Client: The site that interests me has a tyrosine on one strand, its ring lying against the antibody's third heavy-chain loop. The target is a CspA-family cold shock protein from Pedobacter.

Target sequence: MNEYREGKVVELNPETGFGLIIDQNGQDIYFLLSEVSGLISVDSLVNFDIIKVDQGLMAINISLLL

Starting antibody Fv: VH: EVQLQESGAELVRPGTSVKMSCKAAGYTFTKHRMGWVKQRPGHGLEWIGDINPSSGSTNYNEKFKGKATLTADTSSSTAYMQLSSLTSEDSALYYCARDAPAFYSALDYWGQGTLVTVSA VL: DIVMTQSPASLSASVGETVTITCRASENVFFELTWYQQKQGKSPQLLVYNADDLAEGVPSRFSGSGSGTQFSLKINSLQPEDFGSYYCQHKYSLPFTFGTGTKLEIK

Computed backbone of the complex, before any changes:
Amino acid sequence: MNEYREGKVVELNPETGFGLIIDQNGQDIYFLLSEVSGLISVDSLVNFDIIKVDQGLMAINISLLL
Amino acid sequence: EVQLQESGAELVRPGTSVKMSCKAAGYTFTKHRMGWVKQRPGHGLEWIGDINPSSGSTNYNEKFKGKATLTADTSSSTAYMQLSSLTSEDSALYYCARDAPAFYSALDYWGQGTLVTVSA
Amino acid sequence: DIVMTQSPASLSASVGETVTITCRASENVFFELTWYQQKQGKSPQLLVYNADDLAEGVPSRFSGSGSGTQFSLKINSLQPEDFGSYYCQHKYSLPFTFGTGTKLEIK
């Protein structure tokens, strides 16, 4: 079962292909811009899952909170 | 190389306040939260809270709300913790510890600790 | 608060032995579990993050395992520098509590 989180997008970096979310605990989580569902921008509130990858933890299944 | 240099030991009286510092070097200070941890003999490690230096946003362990105040000065790359209304229960070694990069859930570098001794 | 309980609280072992230390969380913390080593008179140091990933420079005789509520730290072929205290910590939800600690002493 994947770890579910909610957070706010604080950075979108097209050059690296990563964005950054701060979750409800103040922790930073990277996500791939390609993992976005719907239109997001800096300050968007999102929900997502956390998975463990070779580099560490990463957010996936990112979508806007309703 | 990442280094966290904490301020020197403090000998203080009950009912007063103390403010300790944690100067960061070797990385971009604003890119990492700074955590604070208390250690007393026989009590292990207790997480106090953390601060995001760029925004000033804080998280506190409820046990330390009203006791600890976390601040940061980005111009000097220094994090601060103030302890108020000191009692003998506050006598401990206090560490600052950097939160790891966003890929990790860990405190990856620790200061050497600030010893606070509260005595009448 | 999520309570992190380590066992054993202390143990004695000889150089060359293999030991296992456990950490139990009162609630699911997924992979958000970290192990720290604290040698006598020193600050804690990161040993294992995300339950089973070794930190930079940590010898391969250390290994972490587990997820959810049950975690282990295994130290193969103990060396003199491995004696000290070991703590787990979760960072799943606030507050980010530490385990009760395990003191590893030379026999």
């Amino acid at each position: 079962m994947n770890e579910y989180r909610e957070g706010k997008v604080v950075e979108l970096n097209p050059e690296t292909g990563f964005g950054l979310i701060i979750d409800q605990n103040g922790q930073d989580i990277y996500f791939l811009l390609s993992e976005v569902s719907g239109l997001i921008s800096v300050d968007s509130l999102v929900n997502f899952d956390i998975i463990k990858v070779d580099q560490g933890l990463m957010a996936i299944n990112i979508s806007l909170l309703l | 190389e990442v280094q966290l240099q904490e301020s020197g030991a403090e000998l203080v009286r009950p009912g007063t306040s103390v403010k300790m510092s944690c100067k960061a070097a070797g990385y971009t200070f604003t890119k990492h939260r700074m955590g604070w941890v208390k250690q007393r003999p026989g009590h292990g490690l207790e997480w106090i809270g953390d601060i995001n230096p760029s925004s000033g946003s804080t998280n506190y362990n409820e046990k330390f709300k009203g006791k600890a105040t976390l601040t940061a000065d980005t111009s000097s790359s220094t994090a601060y913790m103030q302890l108020s209304s000191l009692t003998s229960e506050d006598s401990a070694l206090y560490y600052c510890a950097r939160d790891a990069p966003a890929f990790y859930s860990a405190l990856d570098y620790w200061g050497q600790g600030t010893l606070v001794t509260v005595s009448a | 608060d999520i309570v992190m309980t380590q066992s054993p609280a202390s143990l004695s072992a000889s150089v060359g032995e293999t030991v296992t230390i456990t950490c139990r969380a009162s609630e699911n913390v997924f992979f958000e579990l970290t192990w720290y080593q604290q040698k006598q008179g020193k600050s804690p140091q990161l040993l294992v993050y995300n339950a089973d990933d070794l930190a930079e420079g940590v010898p391969s005789r250390f290994s972490g395992s587990g997820s959810g509520t049950q975690f282990s730290l295994k130290i193969n072929s103990l060396q003199p520098e491995d004696f000290g205290s070991y703590y787990c910590q979760h960072k799943y939800s606030l507050p980010f509590t530490f385990g009760t600690g395990t003191k590893l002493e030379i026999k």

Consultant: That is Tyr30. Target residues take no prefix, while H: and L: mark the binder's heavy and light chains, each numbered sequentially. Every structure and binding effect here is predicted, and none is measured. Each variant is compared with the parent, the best design so far.

Client: In CDR-H3, H:Ala102 rests against Asp28, Ile29 and Tyr30. What happens with H:Ala102 to Ile?

Consultant: The variant underperforms in silico. It has no reliable placement on the target, perhaps because a bulky, branched side chain fits poorly so close to the strand.

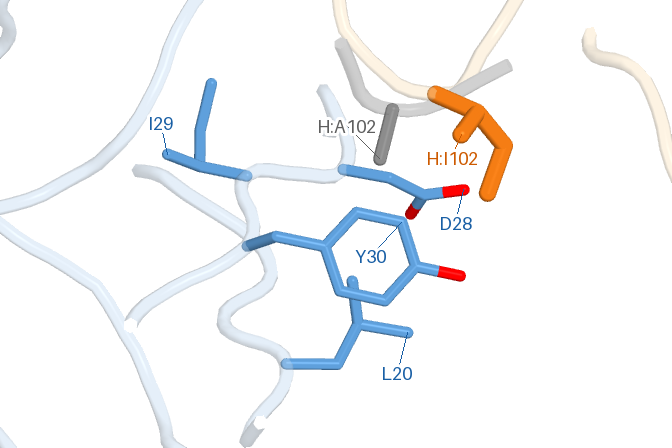
H:Ala102 to Ile beside Asp28, Ile29 and Tyr30, with the old side chain gray, the new one orange and target residues blue. Throughout, dashed lines are the polar contacts of just the one model drawn; a bond that most other predictions lack is treated as absent in the text.

Client: What about L:Glu32 to Gln with L:Phe96 to Trp? The glutamate, in CDR-L1, forms a salt bridge with Arg5 but lies against the like-charged Glu3. The phenylalanine, in CDR-L3, contacts Asn25 and Gln27.

Consultant: The predicted effect is strongly negative, and the binding geometry becomes uncertain. Losing the charge pair or crowding in a larger ring could each be responsible.

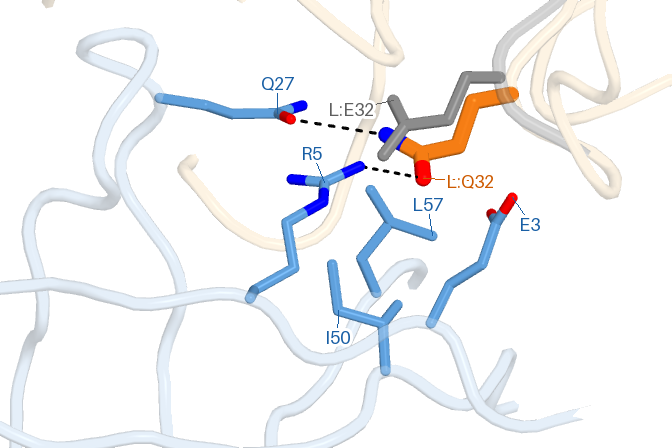
L:Glu32 to Gln, shown with Glu3, Arg5 and Gln27.

Client: L:Leu94, in CDR-L3, leans on Asn25. How does L:Leu94 to Arg fare?

Consultant: It underperforms badly in silico, with no dependable pose. A long, charged side chain may be hard to accommodate against this loop.

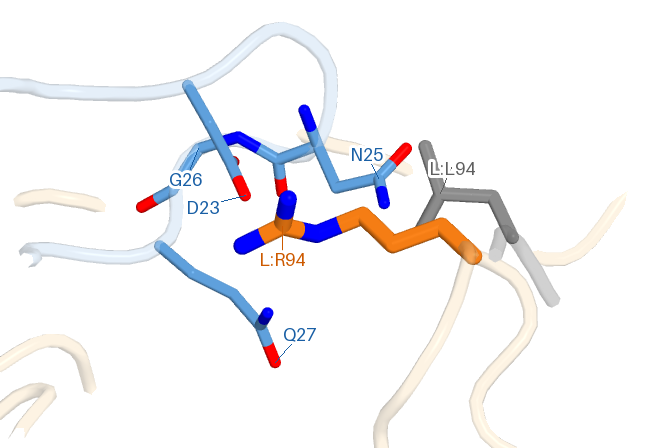
L:Leu94 to Arg, overlaid on the parent's pose near Asp23, Asn25 and Gln27.

Client: And L:Phe30 to Lys? That CDR-L1 ring covers Asn2 and Glu3.

Consultant: The predicted effect is negative, and the complex is poorly defined. Lysine might seem a natural partner for Glu3, so simple charge matching does not explain this result.

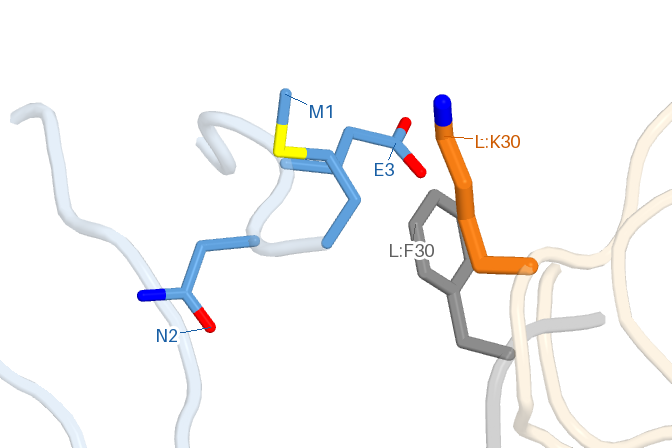
L:Phe30 to Lys near Met1, Asn2 and Glu3.

Client: Take L:Phe30 to Asp, L:Tyr92 to His and L:Phe96 to Ile together. Besides the phenylalanine contacts already described, the CDR-L3 tyrosine touches Glu3 and makes backbone hydrogen bonds with Arg5 and Asn25.

Consultant: This variant underperforms by a wide margin in silico, without a trustworthy pose. Aspartate could repel Glu3 and the smaller side chains could leave gaps, but their effects cannot be separated.

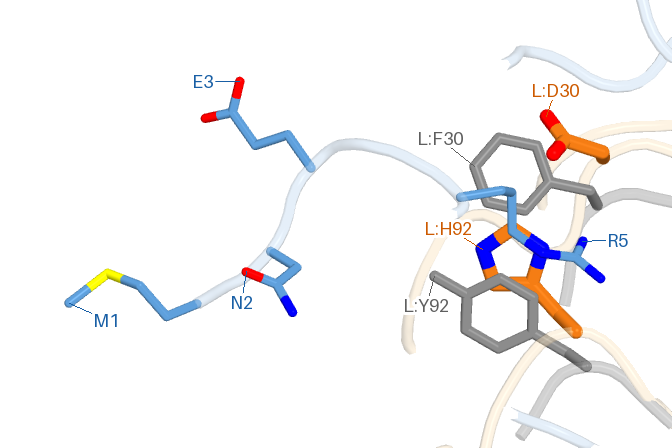
L:Tyr92 to His and L:Phe30 to Asp, with Asn2, Glu3 and Arg5.

Client: What of H:Ser105 to Gln, L:Asp53 to Met and L:Tyr92 to Asn? The CDR-H3 serine only grazes Gln27 and Leu57, the CDR-L2 aspartate pairs with Lys52, and the tyrosine lies on Glu3.

Consultant: The variant outperforms in silico and becomes the parent, with all three edits carried forward. H:Gln105 hydrogen-bonds to Gln27 and the Asp28 backbone, and touches Leu57. L:Met53 trades the salt bridge for packing against Lys52 and Gly56, while L:Asn50 loses contact with Lys52 and Leu57. L:Asn92 keeps the backbone bonds and adds a hydrogen bond to Glu3. Amides reaching polar partners plausibly help, though no single edit can take the credit.

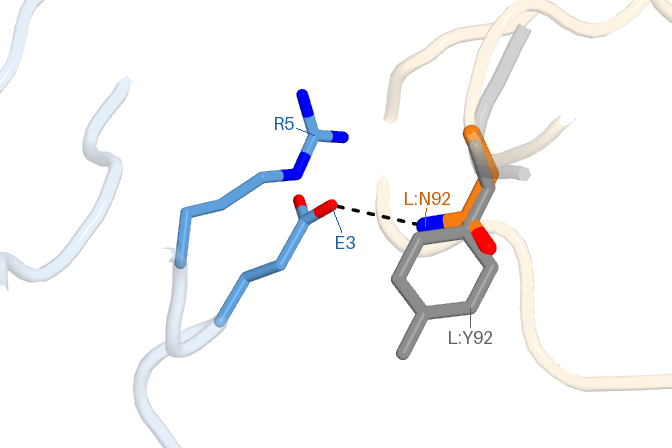
L:Tyr92 to Asn beside Glu3 and Arg5.

Client: In CDR-H3, H:Phe103 sits among Phe18, Tyr30, Gln55, Gly56 and Met58, its backbone bonded to that of Leu57. What does H:Phe103 to Thr do?

Consultant: Its predicted effect is negative. Threonine keeps the Leu57 bond and adds one to the Gln55 backbone, but no longer reaches Phe18 or Met58. H:Gln105 also loses its hydrogen bonds. This hydrophobic patch probably needs a large ring to cover it.

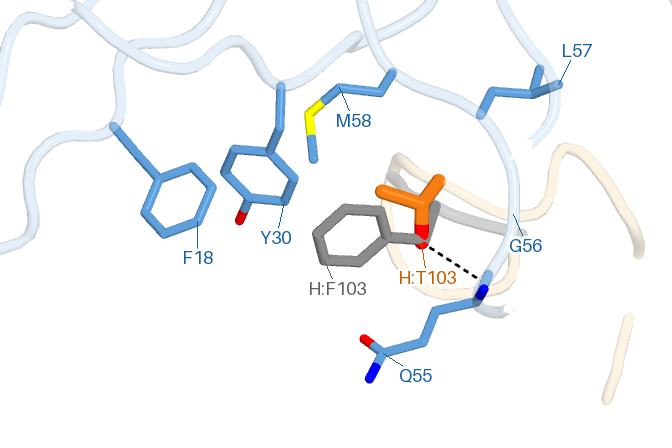
H:Phe103 to Thr amid Phe18, Tyr30, Gln55 and Met58.

Client: Suppose we combine H:Phe103 to Leu, H:Gln105 to Arg and L:Ser93 to Gly. The ring covers that patch, the glutamine bonds to Gln27 and Asp28, and the CDR-L3 serine brushes Asn25.

Consultant: The combination heavily underperforms in silico, and no convincing pose emerges. Reduced patch coverage, a bulky new charge and a looser loop are all possible causes.

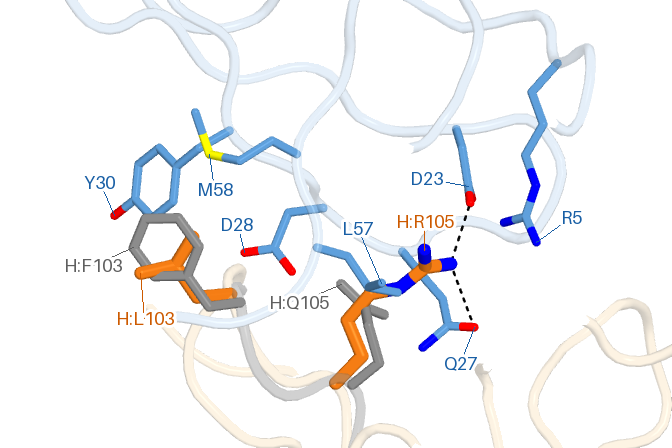
H:Gln105 to Arg and H:Phe103 to Leu, with Gln27, Asp28, Tyr30 and Met58.

Client: And H:Phe103 to Ala, on the same patch, with L:Asn92 to Asp, where the amide bonds to Glu3?

Consultant: The predicted effect is negative. Alanine retains only Gly56 and the Leu57 backbone bond. Aspartate gains a salt bridge with Arg5 but puts negative charge beside Glu3. Lost ring packing fits the threonine result, although repulsion may contribute.

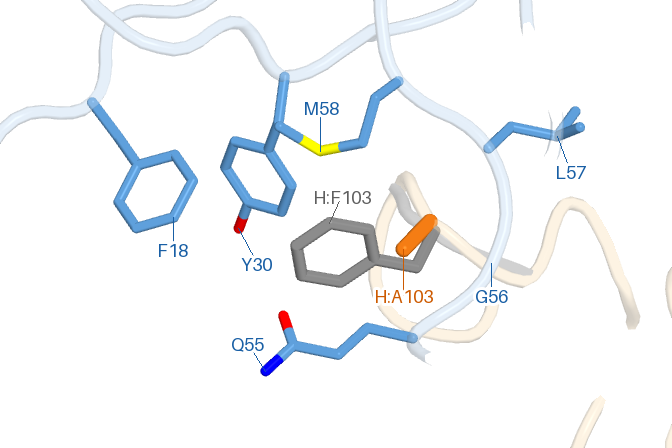
H:Phe103 to Ala, shown with Phe18, Tyr30, Gly56 and Met58.

Client: What about H:Ser57 to Thr with H:Ala102 to Pro? The CDR-H2 serine has no stable target contact, and the alanine now touches Asp28 and Tyr30.

Consultant: This pair outperforms by a large margin in silico, and both edits enter the parent. Threonine stays off the target, and proline touches the same residues as alanine. Elsewhere, H:Asn59 gains packing against Gly26 and L:Asn50 against Lys52. Proline restricts its backbone and, unlike isoleucine, is compact, so it may hold the loop in a suitable shape. That is an inference, since neither edit appears alone.

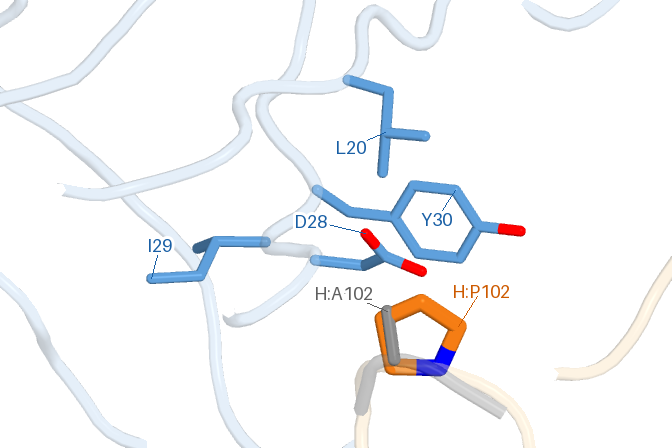
H:Ala102 to Pro against Asp28, Ile29 and Tyr30.

Client: How about L:Phe30 to Asn with L:Ser93 to Ala? The ring rests on Glu3, and the serine skims Asn25.

Consultant: The predicted effect is neutral, so the parent stays. Asparagine only grazes Met1 and Ile50, and alanine still skims Asn25. Small shifts elsewhere, including a bond from H:Arg33 to the Gly26 backbone, may compensate. The ring appears dispensable here, though lysine is a poor substitute.

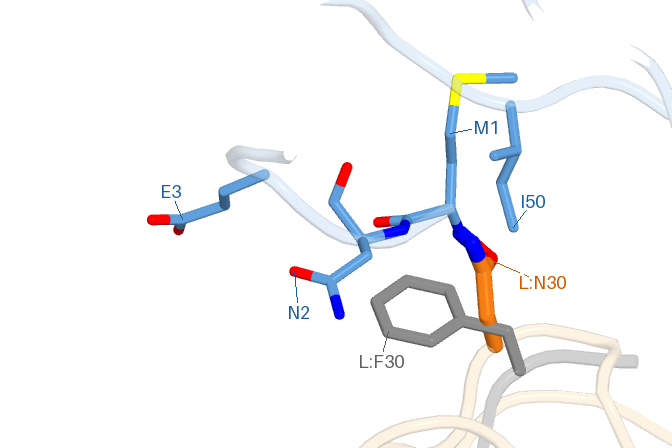
L:Phe30 to Asn near Met1, Glu3 and Ile50.

Client: Consider H:Arg33 to Tyr, L:Lys91 to Asn and L:Leu94 to Phe. The CDR-H1 arginine forms a salt bridge with Asp28, the CDR-L3 lysine has a backbone hydrogen bond with Gln27, and the leucine contacts Asn25.

Consultant: Together they underperform severely in silico, leaving the pose unresolved. As with arginine, a larger residue at L:94 may crowd the Asn25 loop, but any of these edits could contribute.

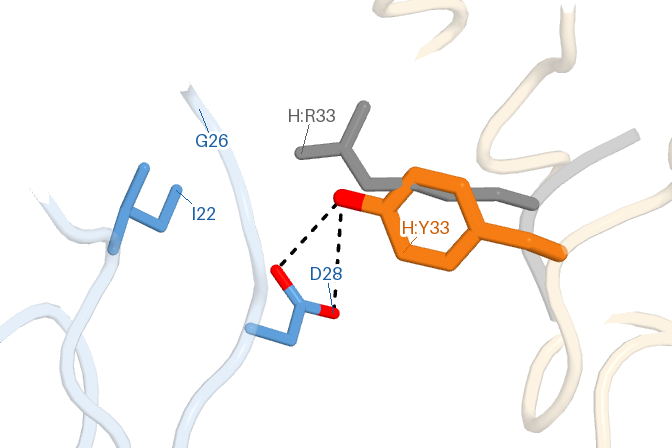
H:Arg33 to Tyr beside Ile22, Gly26 and Asp28.

Client: What follows from H:Asn59 to Arg, L:Asp52 to His and L:Asn92 to Ser? In CDR-H2, H:Asn59 bonds to the Gly26 backbone. In CDR-L2, L:Asp52 pairs with Lys52, while L:Asn92 bonds to Glu3, Arg5 and Asn25.

Consultant: A strongly negative predicted effect. Arginine keeps the Gly26 bond and gains a salt bridge with Asp28, but histidine replaces the Lys52 charge pair with a hydrogen bond and packing. Serine loses the hydrogen bonds of L:Asn92. The light-chain losses may outweigh the new salt bridge.

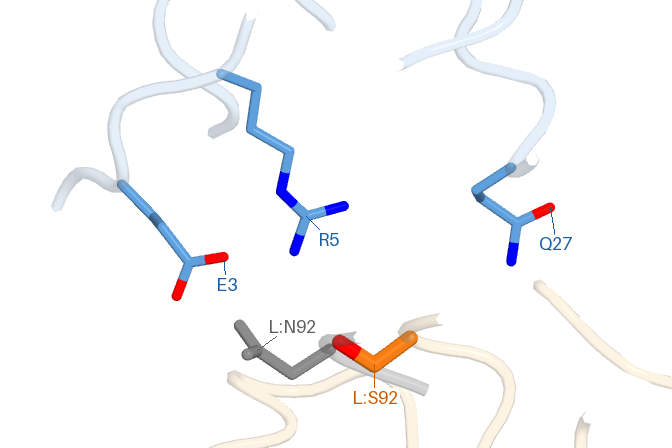
L:Asn92 to Ser, with Glu3, Arg5 and Gln27.

Client: And H:Arg33 to Gly alone, where the arginine packs and pairs with Asp28?

Consultant: It ties with the parent in silico and is not kept. Glycine makes no lasting contact, and H:Asn59 lets go of Gly26, while H:Phe103 picks up Gly56 and L:Phe96 picks up Asn25. The salt bridge seems to add little overall, possibly because water competes for those charges.

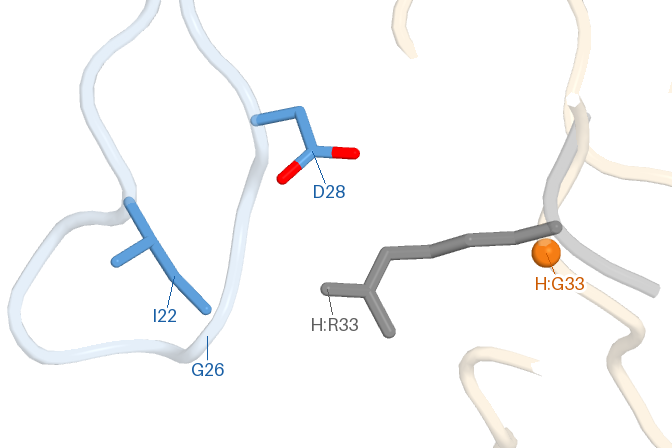
H:Arg33 to Gly near Ile22, Gly26 and Asp28.

Client: What about H:Gln105 to His with L:Asn92 to Arg? The first amide bonds to Gln27 and the Asp28 backbone, the second to Glu3.

Consultant: The predicted effect is very negative, with no credible placement. Histidine may miss the glutamine's partners, and arginine would bring positive charge close to Arg5. Either could disrupt the fit.

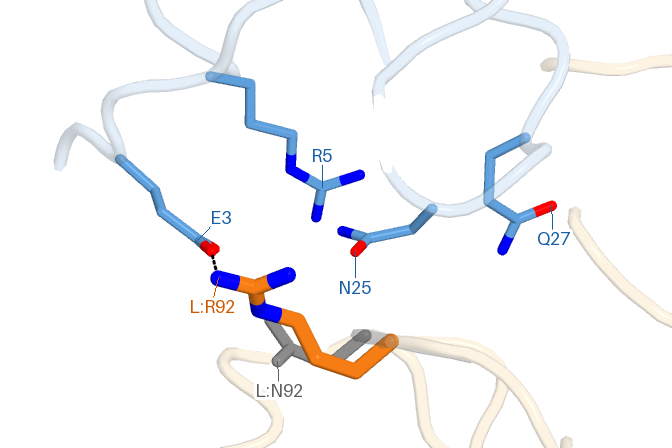
L:Asn92 to Arg among Glu3, Arg5, Asn25 and Gln27.

Client: H:Tyr104, in CDR-H3, makes only glancing contact with Gln55. How does H:Tyr104 to His do?

Consultant: It underperforms markedly in silico. Histidine grazes Gln55 just the same. H:Pro102 gains Leu20, while H:Asn59 loses its packing against Gly26 and L:Asn50 against Lys52. These shifts hardly explain so large a drop, and the tyrosine may instead support the loop from within the antibody.

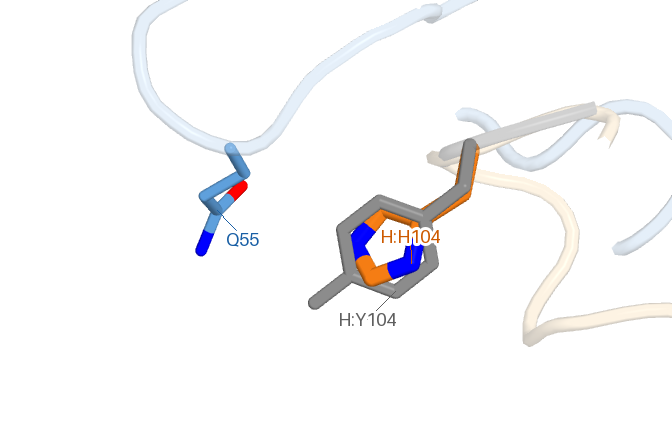
H:Tyr104 to His beside Gln55.

Client: And L:Tyr49 to His? That framework residue has no persistent target contact.

Consultant: The predicted effect is positive, and the edit joins the parent. Histidine also stays clear of the target, but neighboring L:Asn50 shifts its packing from Lys52 to Gly56. An indirect adjustment of CDR-L2 is plausible, though the contacts do not establish the cause.

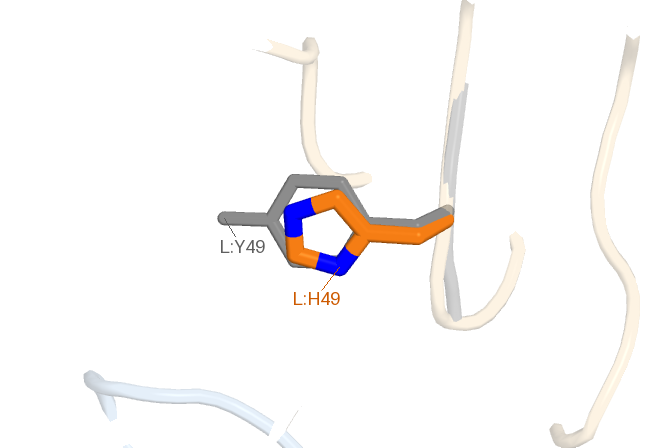
L:Tyr49 to His, with no target residue close enough to draw.

Client: What if H:Arg33 to Tyr accompanies H:Tyr104 to His? The arginine still pairs with Asp28, and the tyrosine brushes Gln55.

Consultant: The variant underperforms in silico. H:Tyr33 hydrogen-bonds to Asp28 and the Gly26 backbone, histidine remains at the fringe, and L:Lys91 loses its bond with Gln27. Given its showing alone, the histidine is the likelier culprit.

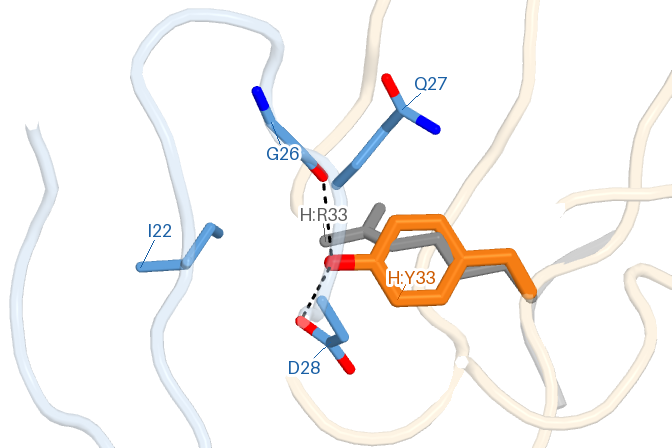
H:Arg33 to Tyr, shown with Gly26, Gln27 and Asp28.

Client: Which design is best overall?

Consultant: The one carrying H:Ser57 to Thr, H:Ala102 to Pro, H:Ser105 to Gln, L:Tyr49 to His, L:Asp53 to Met and L:Tyr92 to Asn. It far outperforms the start in silico, and its predicted interface is well defined.

Final sequence: VH: EVQLQESGAELVRPGTSVKMSCKAAGYTFTKHRMGWVKQRPGHGLEWIGDINPSSGTTNYNEKFKGKATLTADTSSSTAYMQLSSLTSEDSALYYCARDAPPFYQALDYWGQGTLVTVSA VL: DIVMTQSPASLSASVGETVTITCRASENVFFELTWYQQKQGKSPQLLVHNADMLAEGVPSRFSGSGSGTQFSLKINSLQPEDFGSYYCQHKNSLPFTFGTGTKLEIK

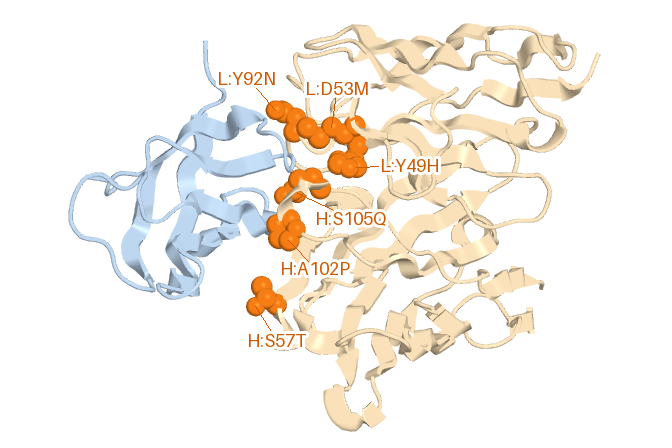
The whole final complex, with the target pale blue, the binder pale orange and side chains that differ from the start as orange spheres.

Client: So what does this target want from a binder?

Consultant: The predictions favor an aromatic ring at H:103 over Phe18, Tyr30 and Met58, flanked by compact proline at H:102 and tyrosine at H:104. They favor neutral amides at H:105, for Gln27 and the Asp28 backbone, and at L:92, beside the opposite charges of Glu3 and Arg5. The best design also keeps acids at L:32 and L:52 for Arg5 and Lys52, with methionine at L:53 along Lys52 and Leu and Phe at L:94 and L:96 against Asn25. Much of that evidence comes from combined edits.

H:33 and L:30 tolerate some smaller residues, and histidine is favored at framework position L:49. The predictions argue against shrinking H:103, branched bulk at H:102, histidine at H:104, and adding positive charge at L:30 or L:94.